# Design review: a minibinder for an Arthrobacter NUDIX hydrolase

The target, a NUDIX hydrolase from Arthrobacter: MNMEGAGPELAYAWDGPPRLELWTQQVSHNGRSWRQHRLVADNGTPGVVVVGVHGGRFAMVEHWRPAAGRSFLEFPRGFGTPGAGPGRDAAERVLEDAARELREETGLAGTHFRLLGQVWADTSLLAGSASVVTADLCPADTLGPLDGEIDGLRWVDVEEFPRLMASGEIADALTLAAHAHWLAAR

The starting binder, 65 residues long: SRREREEQAQEILDDAVEIIKQYRENGGKVTLDGRELDFSDDDGEEKFAEFVFSMLAIARYLLLF

Predicted complex (target, then binder):
């Protein structure tokens, strides 16, 4: 839905990267009007969540989340890269972003990156989606210099994922949504 | 990187706390990243609240990933 035309206002912009903007605009729908807030990353560029698989196992990361006071077992993820040069399409950009996030979070390379679908983490506020991408991983590969975020790589048997959901070890919403896409696409 | 996003989010949150203090101390005028912002007008308190909400929402978004 395009909210322009009714005089949208930019409340705040953080230059990034990623550039993040919060917009407000009076909107009308089905005879009701209200002030709508929209949070936009890089002009709507989707984020990515990577479901990487090798030998019947997912590559996941353990991520400390202070707000909940515990660590969560999550699929690698991050913001996308805005804009591609001439001749590139959005789908190719998403797959490249997935490969980059996989490398940054796990140190792993992959092949056969495929877009599975999208998730909106918060439809009441976020304008953009996260794209769910699957890949076949190369677990022996070295990707060159790694940042300090490799700690916590965990290989999870794909058949154990439901048990880890039931026990509460896997409880991150974006991870659960990405797993659902992976299951549907098997 | 995840650590970079966490650091960025914390900076935004720290800035939000600082401009709330400035708002109260300076009659609705604040400085953020060398930029002067004036929220002393009739609608200034509401605009300032929305500005702070925007900063918090942005910091939360960074931490989502």
């Amino acid at each position: 839905m395009n909210m322009e035309g009714a005089g949208p206002e930019l409340a705040y912009a953080w230059d990034g990267p990623p550039r993040l903007e919060l917009w407000t605009q009076q909107v009308s729908h089905n005879g009701r009007s209200w002030r709508q807030h929209r949070l936009v990353a890089d002009n709507g560029t989707p984020g990515v969540v990577v479901v990487g698989v090798h030998g019947g196992r997912f590559a996941m990361v353990e991520h400390w989340r202070p707000a909940a006071g515990r660590s969560f077992l999550e699929f690698p993820r991050g913001f996308g890269t805005p804009g591609a040069g001439p001749g590139r399409d959005a789908a190719e950009r998403v797959l490249e972003d997935a490969a980059r996030e996989l490398r940054e979070e796990t140190g792993l390379a992959g092949t056969h990156f495929r877009l599975l679908g999208q998730v909106w983490a918060d439809t009441s506020l976020l304008a953009g989606s996260a794209s769910v991408v699957t890949a076949d991983l190369c677990p022996a590969d070295t990707l060159g210099p790694l940042d300090g975020e490799i700690d916590g790589l965990r290989w999870v048997d794909v058949e154990e994922f439901p048990r880890l959901m039931a026990s509460g070890e896997i409880a991150d919403a974006l991870t659960l949504a990405a797993h659902a896409h992976w299951l549907a696409a098997r | 990187s995840r650590r970079e996003r966490e650091e960025q989010a914390q900076e935004i949150l720290d800035d939000a706390v600082e401009i709330i203090k400035q708002y109260r101390e300076n009659g609705g005028k604040v400085t953020l990243d060398g930029r002067e912002l004036d929220f002393s007008d009739d609608d200034g308190e509401e605009k300032f609240a929305e500005f702070v909400f925007s900063m918090l929402a942005i910091a939360r978004y960074l931490l989502l990933f």

The target's site includes a largely hydrophobic strand surface (Tyr12, Trp14, Leu20, Leu22) with Arg35 and His37 alongside, a patch around Phe79 and Leu174, and a polar region containing His63, Arg65, Glu105 and Glu149. The binder meets it mainly through two helices and its terminal residues. All structures and binding effects here are computed, not measured, and may be mistaken.

Round 1. The Gln8 to Tyr variant of the binder is predicted to keep about the same affinity. Both side chains rest against target Trp14 from the first helix, and the aromatic ring finds no new partner. The starting design remains the running best.

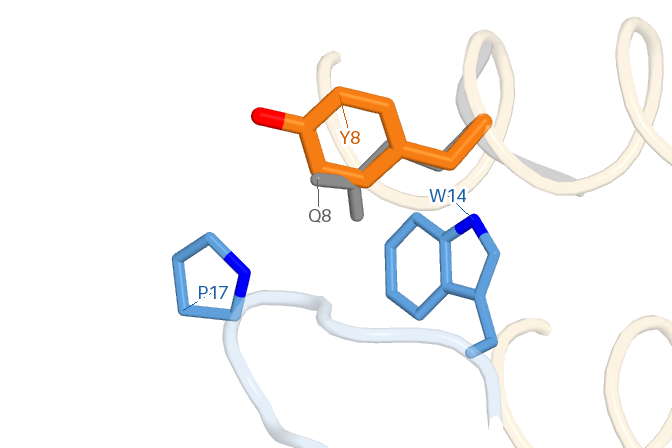
Gln8 to Tyr beside target Trp14 and Pro17, with the old side chain gray, the new one orange and target residues blue. Dashes in these pictures mark polar contacts in a single prediction; a bond that most other predictions lack is treated as absent in the text.

Round 2. Introduce Leu32 to Phe and Tyr61 to Gln, and predicted binding declines. Phe32, on a binder strand, meets target Tyr12 more fully than leucine does. In the second helix, Gln61 keeps most of tyrosine's neighbors but loses target Ala41. An amide probably suits this hydrophobic patch less than a ring, though the changes are not tested separately. Neither is kept.

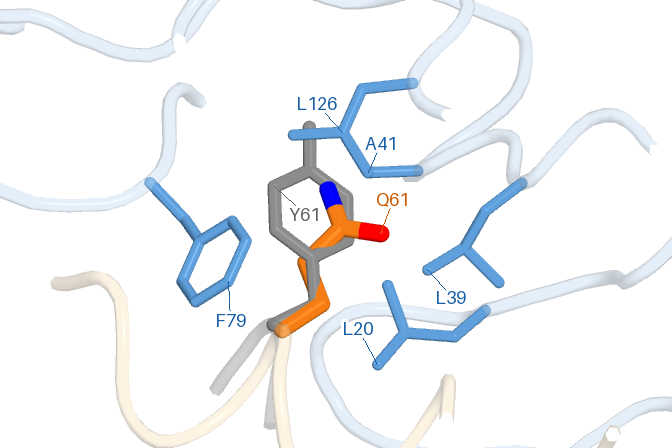
Tyr61 to Gln among target Leu20, Leu39, Ala41, Phe79 and Leu126.

Round 3. Glu6 to Arg yields a binder expected to grip the target more firmly than the running best. This first-helix position trades a hydrogen bond to target His63 for a salt bridge with target Glu149, while binder Arg2 gains one with target Glu74. Positive charge appears to suit these acidic neighbors. Arg6 is carried forward.

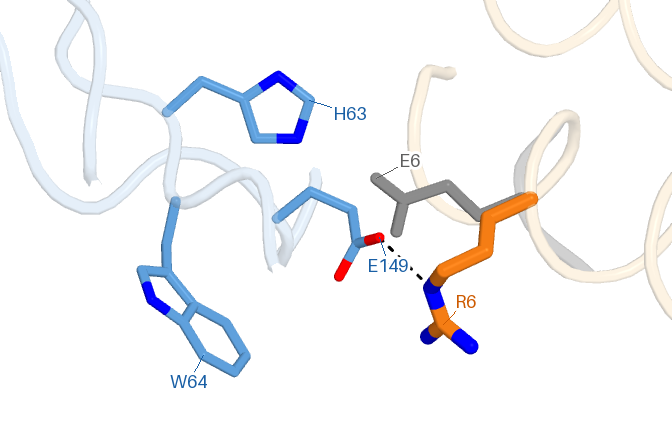
Glu6 to Arg near target His63, Trp64 and Glu149.

Round 4. The Arg2 to Leu variant loses predicted affinity. At the start of the first helix, arginine hydrogen-bonds to target His63 and forms salt bridges with target Glu74 and Glu105. Leucine still touches His63 but can make none of these bonds, which likely explains the loss. Arg2 stays.

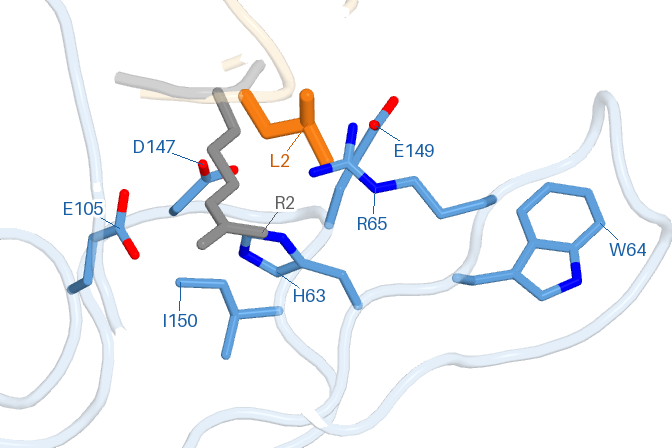
Arg2 to Leu among target His63, Arg65, Glu105, Asp147 and Glu149.

Round 5. Change Asp33 to Arg and modelled binding improves. Aspartate in this binder loop has no lasting contact with the target, whereas arginine lies against target Trp14, plausibly because a cation pairs well with an aromatic ring. Binder Gln8 also gains a hydrogen bond to Trp14, and binder Glu11 settles against it. Arg33 joins the running best.

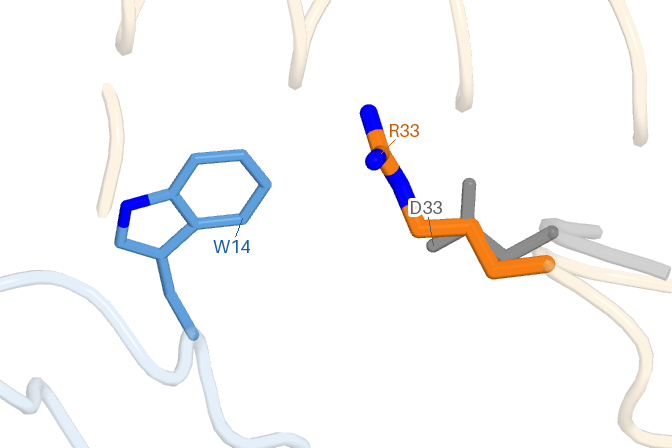
Asp33 to Arg beside target Trp14.

Round 6. Val17 to Lys with Leu64 to Phe yields a firmer predicted grip than the running best. Position 17, in the first helix, makes no stable target contact either way. Phe64, ending the second helix, keeps the backbone hydrogen bond to target Arg77, adds one to target Arg65, and nestles against target Ala121 and Leu174. The contacts point toward the larger ring, but Lys17 may contribute indirectly. Both are kept.

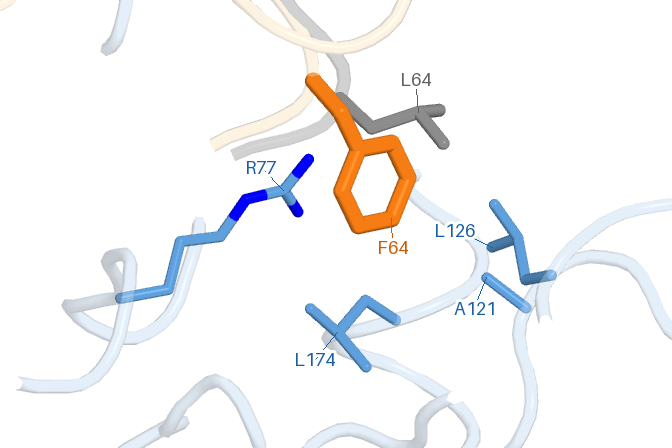
Leu64 to Phe near target Arg77, Ala121, Leu126 and Leu174.

Round 7. The variant combining Arg2 to Thr, Arg5 to Trp and Met55 to Leu loses a great deal of predicted affinity. Thr2 only grazes target His63, giving up the hydrogen bond there and the salt bridge with target Glu105. Nearby Trp5 adds contact with target Pro17 and Pro18, and Leu55, in the second helix, stays on target Tyr12. Losing Arg2 is a plausible cause, given round 4, but may not account for the whole drop. All three are discarded.

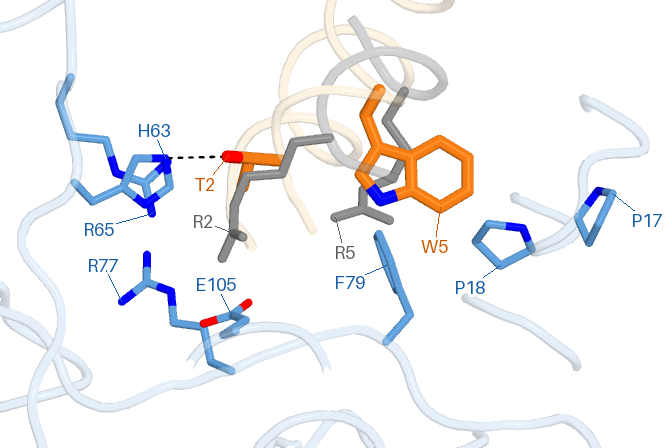
Arg2 to Thr and Arg5 to Trp with target Pro17, Pro18, His63, Phe79 and Glu105.

Round 8. Introduce Phe65 to Tyr and there is no clear shift in computed binding. Either ring at the binder's last position lies against target Gly47, Arg77, Gly78, Phe79 and Leu174. Tyrosine loses target Ala130, and its hydroxyl gains no hydrogen bond. Phe65 stays.

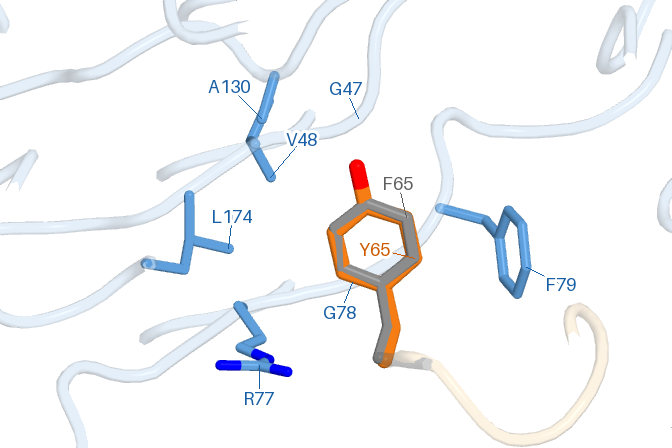
Phe65 to Tyr among target Gly47, Arg77, Gly78, Phe79, Ala130 and Leu174.

Round 9. Gln8 to Phe, Ser54 to Glu and Tyr61 to Gln yield a binder predicted to hold far less firmly than the running best. It cannot be placed reliably on the target, so no new contacts explain the result. The changes remove a side chain that hydrogen-bonds to target Trp14, put a charge where serine meets target Leu22, and take a ring away from target Leu20 and Phe79. Any of these could matter, and none is kept.

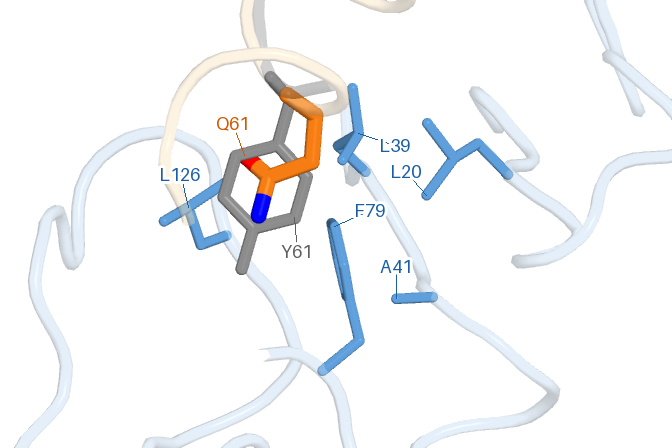
Tyr61 to Gln with target Leu20, Leu39, Ala41, Phe79 and Leu126.

Round 10. The variant with Gln8 to Glu, Lys47 to Ala and Phe64 to Leu loses modelled affinity. Glu8 still touches target Trp14 but lacks glutamine's hydrogen bonds to it and to the backbone of target Pro17. Leu64 lets go of target Ala121 and Arg65, while binder position 47 has no stable contact before or after. Either set of losses could be responsible, and the running best stands.

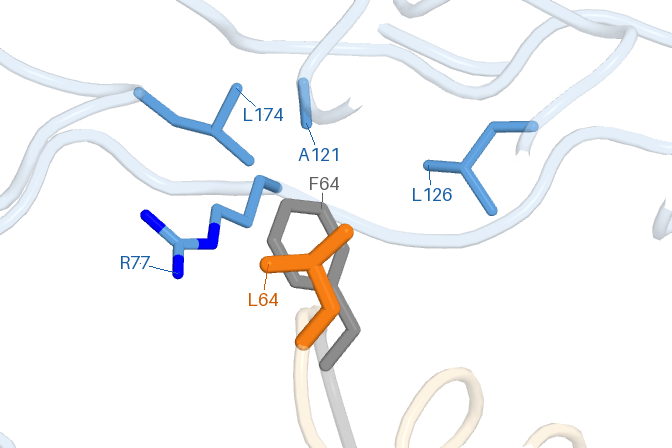
Phe64 to Leu near target Arg77, Ala121, Leu126 and Leu174.

Round 11. Change Ser54 to Tyr and predicted binding falls sharply. Serine, midway along the second helix, touches only target Leu22. Tyrosine reaches further and hydrogen-bonds to target Arg35 and His37, but binder Glu50 loses its contact with target Thr24 and its hydrogen bond to His37. The ring seems to gain its contacts by crowding out a useful neighbor, and it is not kept.

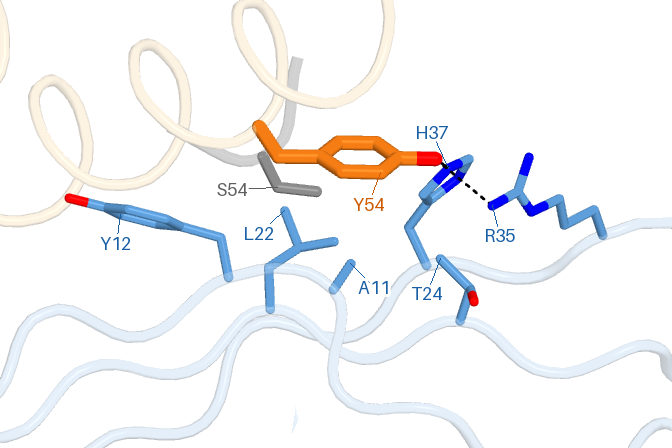
Ser54 to Tyr among target Ala11, Leu22, Thr24, Arg35 and His37.

Round 12. Ser54 to Ala yields a binder expected to grip about as firmly as the running best. Alanine keeps the contact with target Leu22 and also touches target Tyr12, suggesting that serine's hydroxyl is dispensable. The running best is unchanged.

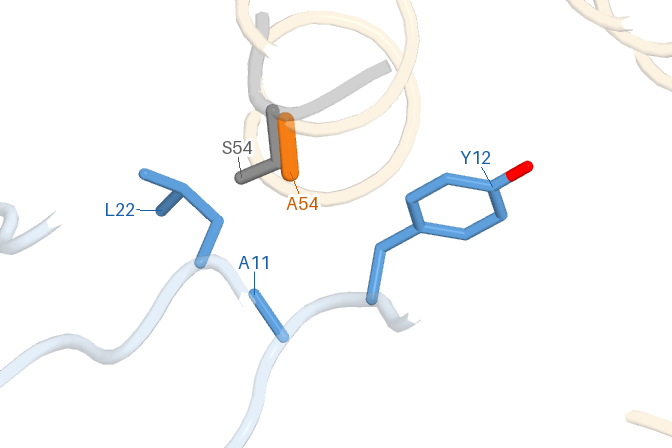
Ser54 to Ala beside target Ala11, Tyr12 and Leu22.

Round 13. The Ser54 to Thr variant suffers a large loss of predicted affinity. Threonine touches target Ala11 as well as Leu22, but binder Glu50 loses target Thr24, and binder Phe65 loses target Arg65 and Leu174. A branched side chain may fit this close approach poorly and shift the helix, and threonine is also a weak helix former. The change is dropped.

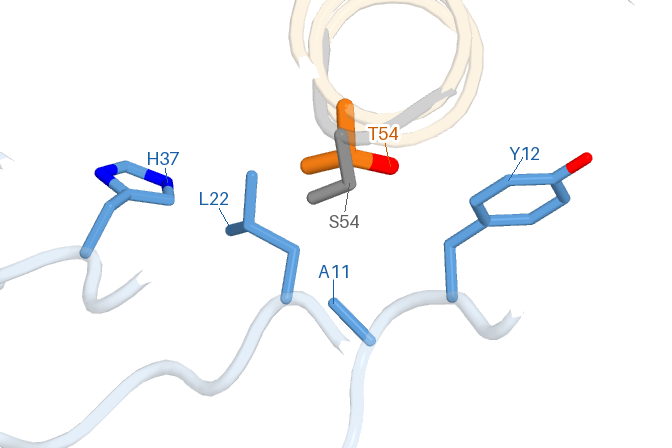
Ser54 to Thr beside target Ala11, Tyr12, Leu22 and His37.

Round 14. Introduce Glu50 to Gly and the result is a steep decline in computed binding. Glutamate forms a salt bridge with target Arg35, hydrogen-bonds to target His37 and touches target Thr24. Glycine offers none of this and may also loosen the second helix. Glu50 stays.

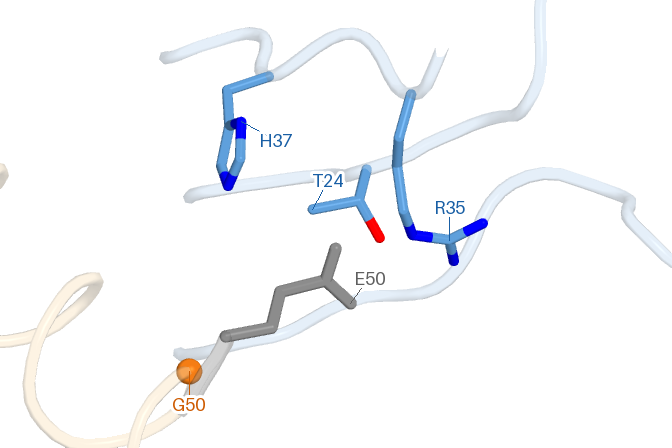
Glu50 to Gly near target Thr24, Arg35 and His37.

Round 15. Glu11 to Gln, Phe51 to Leu and Ser54 to Ala yield a binder predicted to grip more firmly than the running best. Gln11 stays on target Trp14 and Leu51 on target Tyr12, while Ala54 adds target Ala11 to its contact with Leu22. Elsewhere, binder Arg5 gains target Pro18 and binder Leu32 gains Tyr12. These modest shifts do not clearly explain the gain, and Ala54 alone is neutral in round 12, so the credit goes to the combination. All three are kept.

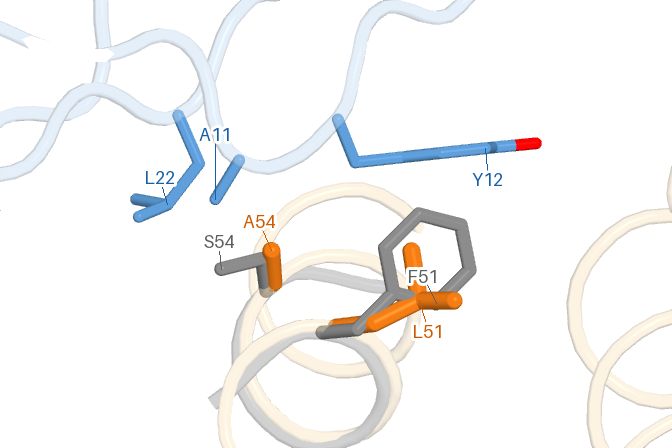
Ser54 to Ala and Phe51 to Leu beside target Ala11, Tyr12 and Leu22.

The best design overall comes from round 15 and carries Arg6, Gln11, Lys17, Arg33, Leu51, Ala54 and Phe64. It is predicted to bind far better than the start, and its interface is modelled with confidence.

Its sequence: SRRERREQAQQILDDAKEIIKQYRENGGKVTLRGRELDFSDDDGEEKFAELVFAMLAIARYLLFF

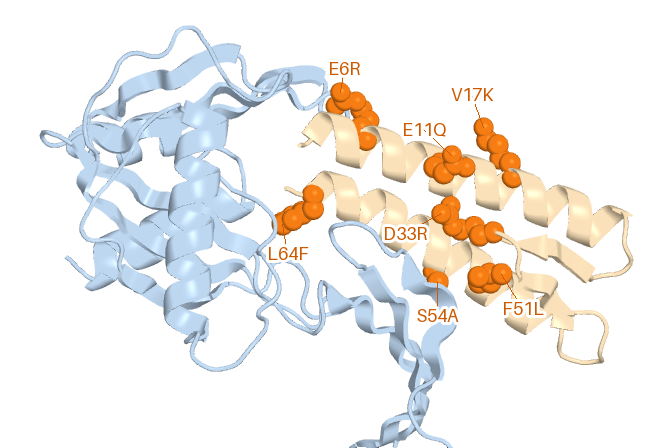
The final complex, with the target pale blue, the binder pale orange and side chains that differ from the start as orange spheres.

For this target, the predictions favor complementary charges in two places: binder Arg2 and Arg6 facing target Glu105, Asp147 and Glu149, and binder Glu50 facing target Arg35 and His37. They also favor surrounding target Trp14 with binder Arg33, Gln11 and Gln8, although tyrosine is tolerated at position 8 in the starting design.

Along the second helix, the favored designs place hydrophobic side chains at binder positions 51, 55, 58 and 62 against the target's strands, with a small serine or alanine at 54. Aromatic rings at binder positions 61, 64 and 65 cover the patch around target Phe79 and Leu174, though the evidence for 61 and 64 comes from combined changes. The predictions argue most directly against removing the charged side chains at binder positions 2 and 50 and against a branched or bulky residue at 54, even one that adds contacts.